Engineer: What is the target, and where does the binder sit?

Analyst: It is nicotinamide-nucleotide adenylyltransferase from Candidatus Altarchaeota. The site is mostly helical, mixing hydrophobic and charged side chains.

Engineer: The target sequence is: MRALVIGRFQPLHIGHVKMIEYAASKAQYLIIGLGSCNKSGEAENPFTAEERETMLKESLNIETPFEIKRIPDFEDNQKWMDWIRENINFDVLMTNSESETIIFQKAGYEVKTLPYYDRYLYSSTEVRKRILEDTDWNTLLPLGTIQTLEKTNGRHRIKTLNKSELADD

The starting 67-residue minibinder is: QEEEDEEVVLEVGDSKVTFKASEFKSPDQVYYAAKFMAKGKNEDVYERLLKNKRFRKLLEEGEKENQ

Predicted starting complex, target first:
Amino acid sequence: MRALVIGRFQPLHIGHVKMIEYAASKAQYLIIGLGSCNKSGEAENPFTAEERETMLKESLNIETPFEIKRIPDFEDNQKWMDWIRENINFDVLMTNSESETIIFQKAGYEVKTLPYYDRYLYSSTEVRKRILEDTDWNTLLPLGTIQTLEKTNGRHRIKTLNKSELADD
Amino acid sequence: QEEEDEEVVLEVGDSKVTFKASEFKSPDQVYYAAKFMAKGKNEDVYERLLKNKRFRKLLEEGEKENQ
């Protein structure tokens, strides 16, 4: 059984890793869909698809075979689903998103629910907030994300992007 | 108090990341760091961190929470 999980990973955090490990334990093959792959350099999407793939590859320690598939944004959900159907070979979506559940079930796919992992603590928004505040941000992150932040000067990128947006207000 | 605040250098991909032992503060953080260090080139660093009682306590808690 080939499972699909989808996330933006802006950046990848421990909650994502827990979710991926759970999905991997239930599958023979895992496809990690990198959502909004064509967005970067903005406050809510600071990292490129390549940078996010590095976070995943350097952070995951799973035995299940997996691949990463970049999923672009589209102007509507039907085009997005059509692209996924044409480009990703999977049997089941694993998600805890209500909107993903509805979209994929309507398209005729099997959907399995993922558990929650401290969702109020583990969020990309909370990670970015802690970076802005210089407080305990690294406790939320796997080593591959920390390494990528250092290599790309990613904390300064997040700070700059948020200052630029505040100045425009 | 501070005698156990050893600085460690981890190999991550083709780069290096520097930590102090005191920067490991949560069971989840330590659990995932340990899983990473047990795989590959960081075994010597991992052995040194296991001599730190605070690190071991966090790791034991992280292992229990992630079973």
């Amino acid at each position: 059984m080939r499972a699909l999980v989808i996330g933006r990973f802006q950046p990848l955090h421990i909650g994502h890793v827990k979710m991926i490990e759970y999905a991997a334990s239930k599958a023979q093959y895992l496809i990690i869909g990198l959502g909004s792959c064509n967005k970067s350099g903005e406050a809510e999407n600071p990292f490129t698809a390549e940078e996010r793939e590095t976070m995943l590859k350097e952070s995951l320690n799973i035995e299940t075979p997996f691949e990463i598939k970049r999923i672009p944004d589209f102007e509507d959900n039907q085009k997005w689903m059509d692209w996924i159907r044409e480009n990703i070979n999977f049997d089941v979506l694993m998600t805890n998103s209500e909107s993903e559940t509805i979209i994929f079930q309507k398209a005729g796919y099997e959907v399995k629910t993922l558990p929650y992992y401290d969702r109020y603590l583990y969020s990309s928004t909370e990670v970015r907030k802690r970076i802005l505040e210089d407080t305990d941000w690294n406790t939320l992150l796997p080593l591959g994300t920390i390494q990528t932040l250092e290599k790309t000067n990613g904390r300064h990128r997040i700070k700059t992007l948020n200052k630029s947006e505040l100045a425009d207000d | 108090q501070e005698e156990e605040d050893e600085e460690v250098v981890l190999e991550v991909g083709d780069s290096k990341v520097t930590f102090k032992a005191s920067e490991f503060k949560s069971p989840d953080q330590v659990y995932y760091a340990a899983k990473f260090m047990a795989k590959g080139k960081n075994e010597d660093v991992y052995e040194r961190l296991l001599k730190n009682k605070r690190f071991r306590k966090l790791l034991e808690e992280g292992e229990k929470e992630n079973q």

Analyst: Structures and binding effects here are all computed, with nothing tested experimentally. The binder's first helix lies against target I14, V17, K18 and E21, and joins two strands in covering target L143.

Engineer: What does Y32W/F36A do to the binder?

Analyst: Predicted affinity is lower, so the start remains the incumbent. In the first helix, Y32 rests against target I14, V17, K18 and E21, hydrogen-bonding to E21, while F36 covers target L143. The variant cannot be placed reliably. Tryptophan lacks the hydroxyl and alanine the ring, so either could be responsible.

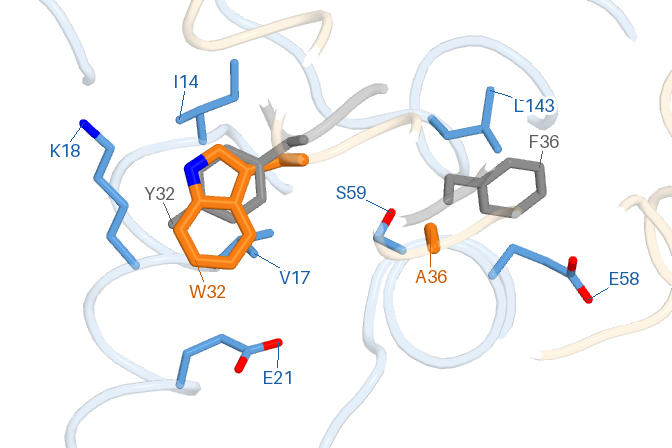
Y32W/F36A near target I14, V17, K18, E21 and L143, with old side chains gray, new ones orange and target residues blue. In every panel, a dashed line is a polar contact in that particular model; the text counts only contacts that most of the models share.

Engineer: And E65K, in the third helix?

Analyst: It is predicted to boost binding and becomes the incumbent. The glutamate has no lasting contact, whereas lysine forms a salt bridge with target D118. A positive charge plausibly suits this spot, especially with binder D28 also near that acid.

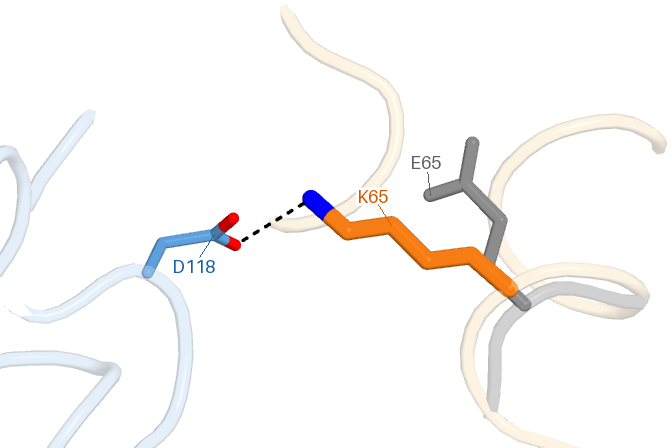
E65K beside target D118.

Engineer: How does V12G/F19I/K35E fare?

Analyst: It underperforms badly in silico, with no dependable placement. On the strands, V12 contacts target L143 and Q147, and F19 contacts target L143 and I146. The variant trims both and puts an acid where helical K35 pairs with target E21. Lost packing and repulsion are both plausible causes.

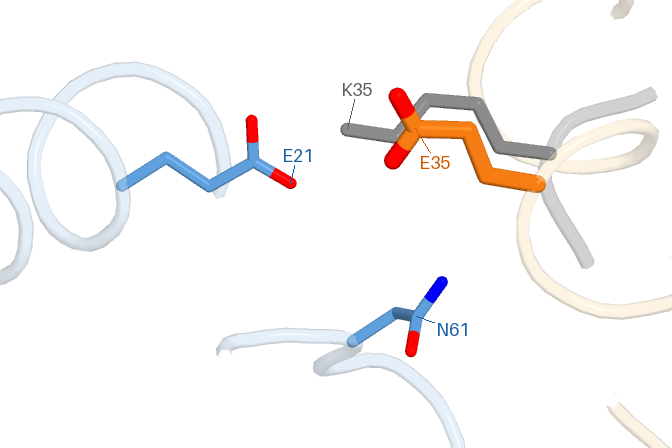
K35E with target E21 and N61.

Engineer: What about Y32Q alone?

Analyst: It is predicted to be strongly deleterious, and the binding arrangement becomes uncertain. Glutamine can hydrogen-bond, but probably cannot replace the broad ring lying against target I14, V17 and K18.

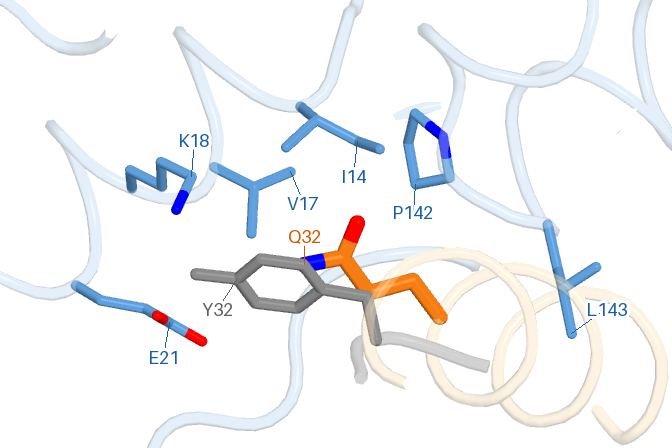
Y32Q overlaid on the earlier design's pose, with target I14, V17, K18 and E21.

Engineer: And L10F, on the first strand?

Analyst: Predicted affinity is lower. Both side chains touch target L143, so the contacts don't explain the drop. The rigid ring may simply fit less well.

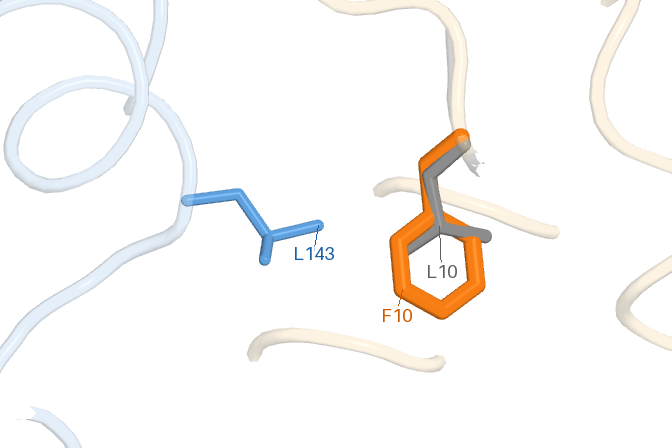
L10F beside target L143.

Engineer: What happens with F19Y/Y32K?

Analyst: The pair is predicted to destabilize the complex severely, leaving no trustworthy pose. It adds a hydroxyl to the ring facing target L143 and I146, and removes the ring at binder position 32. Lysine could pair with target E21 but would also approach target K18. The result echoes Y32Q, though F19Y may contribute.

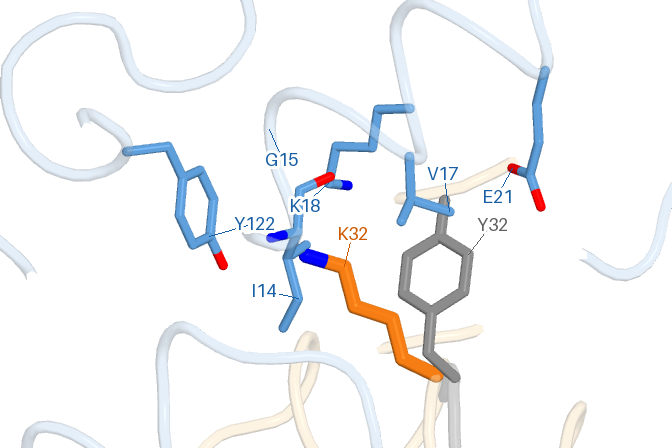
Y32K overlaid on the earlier design's pose, with target I14, V17, K18 and E21.

Engineer: And Q29E/K39V/K65V?

Analyst: Together they are predicted to diminish binding sharply, and the binder's position is unresolved. In the incumbent, helical Q29 meets target T139, loop residue K39 meets target N61, and K65 pairs with target D118. Valine cannot keep that salt bridge, but all three replacements make the binder more negative, and none is isolated.

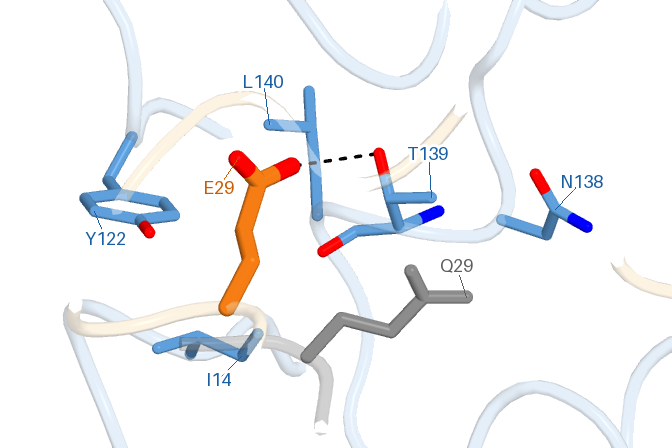
Q29E with target Y122, N138 and T139.

Engineer: What does V8L/S15A/E43K give?

Analyst: It outperforms in silico and is the new incumbent. On the second strand, alanine gives up serine's hydrogen bond to target Q147 but nestles against target Q147 and K151. Binder positions 8, in the first strand, and 43, in the second helix, make no persistent target contact before or after. They could act indirectly, so the credit stays shared.

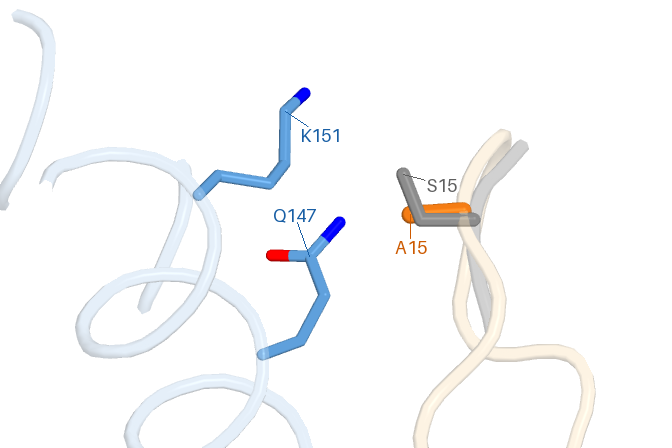
S15A with target Q147 and K151.

Engineer: How about K16T/E23Q/F36A?

Analyst: This variant is predicted to be deleterious. Strand residue 16 loses a faint contact with target E150, while loop residue 23 goes from grazing target N138 to a backbone hydrogen bond with it. A36 touches target S59 and L143, and binder M37 reaches L143 too, but binder L10 and V12 lose it. That rearrangement may cost more than the new contacts return.

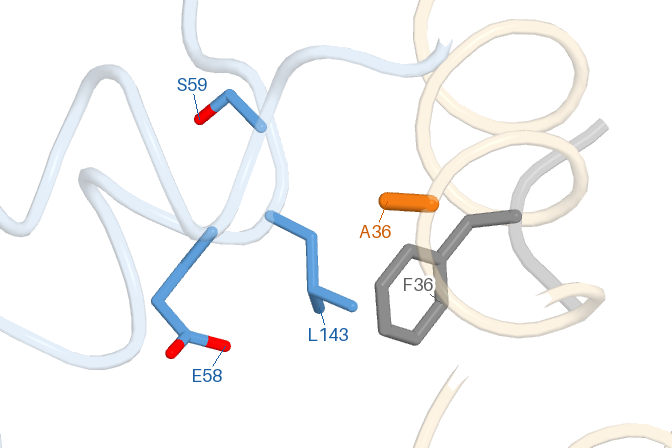
F36A with target E58, S59 and L143.

Engineer: And A33L, in the first helix?

Analyst: It underperforms the incumbent in silico. Alanine only brushes target L143, whereas leucine presses against it, and binder S26 gains contact with target T139. The contacts don't account for the loss, though crowding is possible.

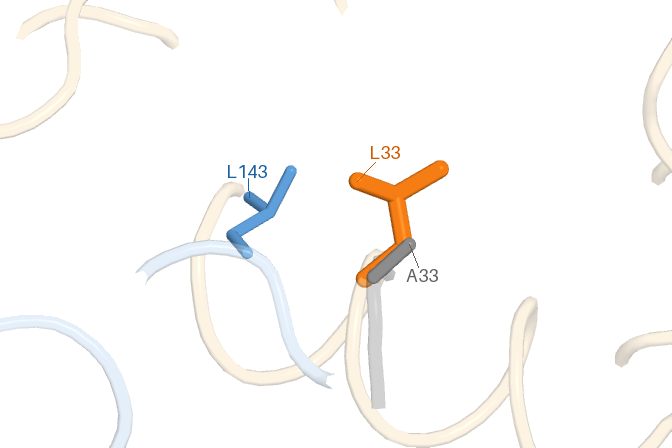
A33L beside target L143.

Engineer: What does E23V do?

Analyst: Predicted affinity is much lower. Valine makes a backbone hydrogen bond with target N138, which glutamate only skims. However, binder V12 and F36 leave target L143, with F36 moving to target E58 and S59 as binder M37 moves in. This loop replacement seems to disturb packing elsewhere.

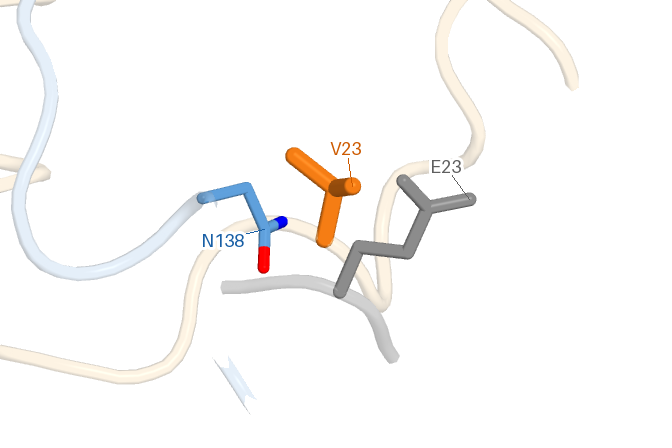
E23V beside target N138.

Engineer: And A15E/K16R/E23D?

Analyst: The set is predicted to destabilize the complex greatly. E15 keeps alanine's contacts and forms a salt bridge with target K151, but binder D14 loses its own. R16 has no stable partner, and D23 still only grazes target N138. Binder V12 gains target E58, while binder K39 loses a hydrogen bond to target N61. No single cause stands out.

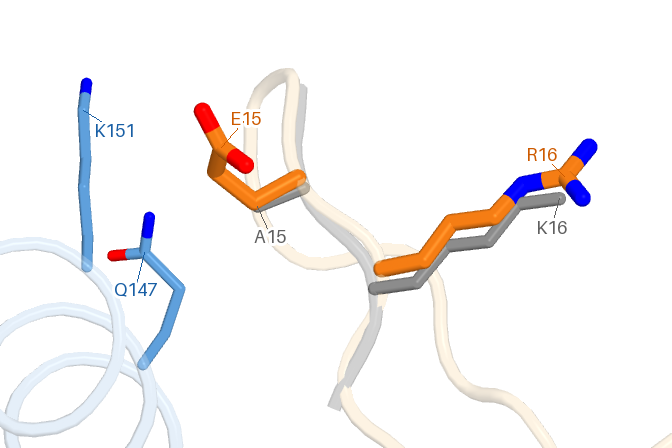
A15E/K16R with target Q147 and K151.

Engineer: How does D14E/E23Q compare?

Analyst: It falls far behind in predicted affinity. The longer acid at loop position 14 loses the salt bridge with target K151, and binder K39 again loses its bond to target N61. Q23 makes the backbone bond to target N138, and binder A33 closes on target L143, evidently without compensating.

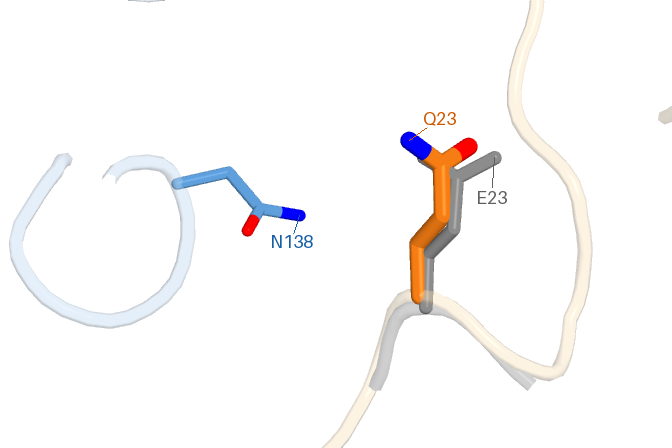
E23Q beside target N138.

Engineer: What about A15G/F19L?

Analyst: It is predicted to be beneficial and takes over as incumbent. G15 only brushes target Q147, and L19 gives up phenylalanine's contacts with target L143 and I146. Instead, binder V17 reaches target I146 and binder A33 settles against target L143. Smaller side chains may let their neighbors seat better, though neither replacement is isolated. Binder D14's salt bridge disappears too, so it seems dispensable.

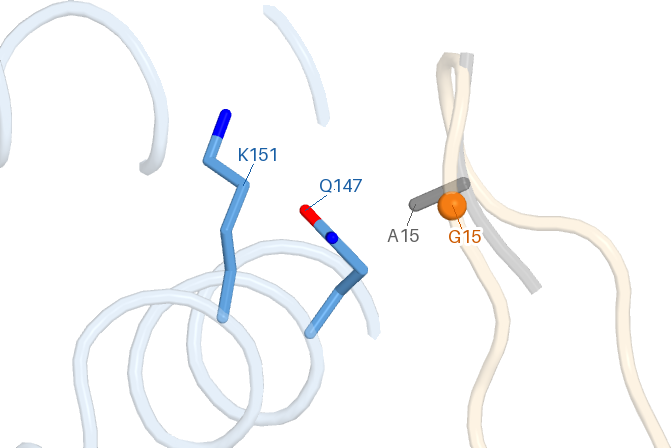
A15G with target Q147 and K151.

Engineer: And D14H/D28P?

Analyst: Predicted affinity drops steeply, and no convincing pose emerges. D14 is already disengaged, but D28 lies against target I14, forms a salt bridge with target K18 and hydrogen-bonds to target Y122. Proline cannot make those polar bonds and may distort the first helix, making it the likelier cause.

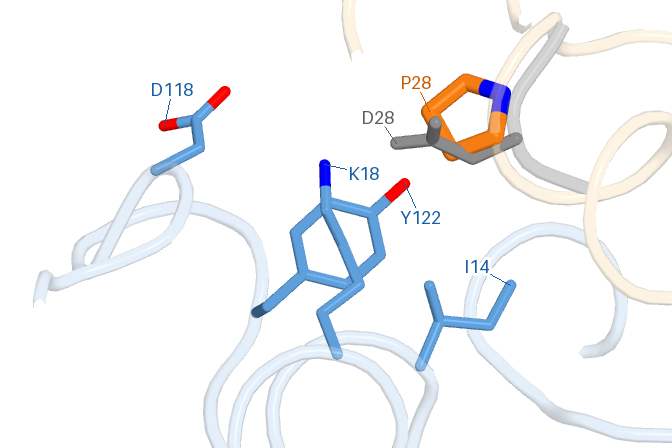
D28P with target I14, K18, D118 and Y122.

Engineer: What does K25M/Q29M do?

Analyst: It is predicted to diminish binding greatly. Loop residue K25 pairs with target D136 and touches target T139, and methionine does neither. M29 keeps glutamine's contact with target T139 and adds target N138, but binder E23 loses the incumbent's hydrogen bond to N138. This edge appears to prefer polar partners.

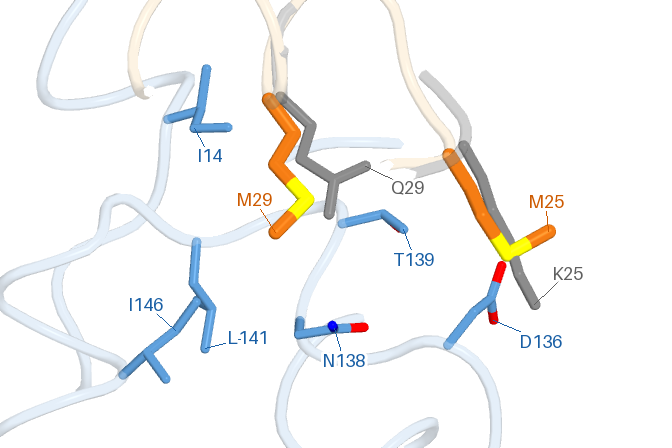
K25M/Q29M with target D136, N138 and T139.

Engineer: Which design is best overall?

Analyst: The one carrying V8L/S15G/F19L/E43K/E65K. It far outperforms the start in silico, with a confidently modelled interface: QEEEDEELVLEVGDGKVTLKASEFKSPDQVYYAAKFMAKGKNKDVYERLLKNKRFRKLLEEGEKKNQ

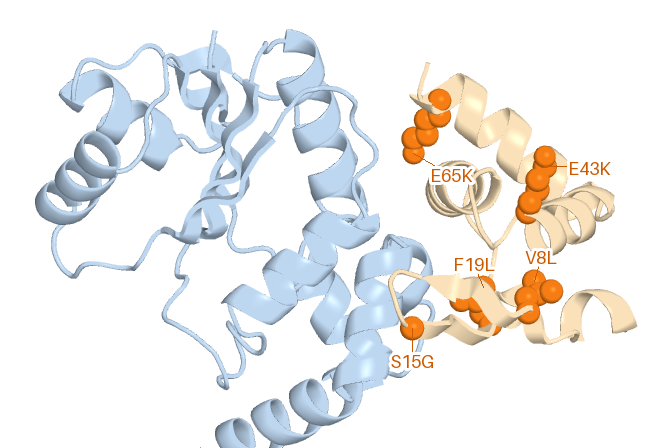
The final complex, with the target pale blue, the binder pale orange and side chains differing from the start as orange spheres.

Engineer: So what does this target want from a binder?

Analyst: The predictions favor tyrosine at binder position 32, spanning target I14, V17, K18 and E21. Around target L143 they favor hydrophobic binder residues L10, V12, A33 and F36, without extra bulk at 10 or 33. Binder V17 covers target I146 and Q147, and glycine at 15 with leucine at 19 works as a pair.

They also favor complementary charges: binder K25 with target D136, binder D28 with target K18, binder K35 with target E21, and binder K65 with target D118. Only the last is supported by a lone replacement.

They disfavor replacing binder Y32 or E23, since every variant doing so underperforms in silico, and probably proline at 28. New contacts count for little when the surrounding packing shifts unfavorably.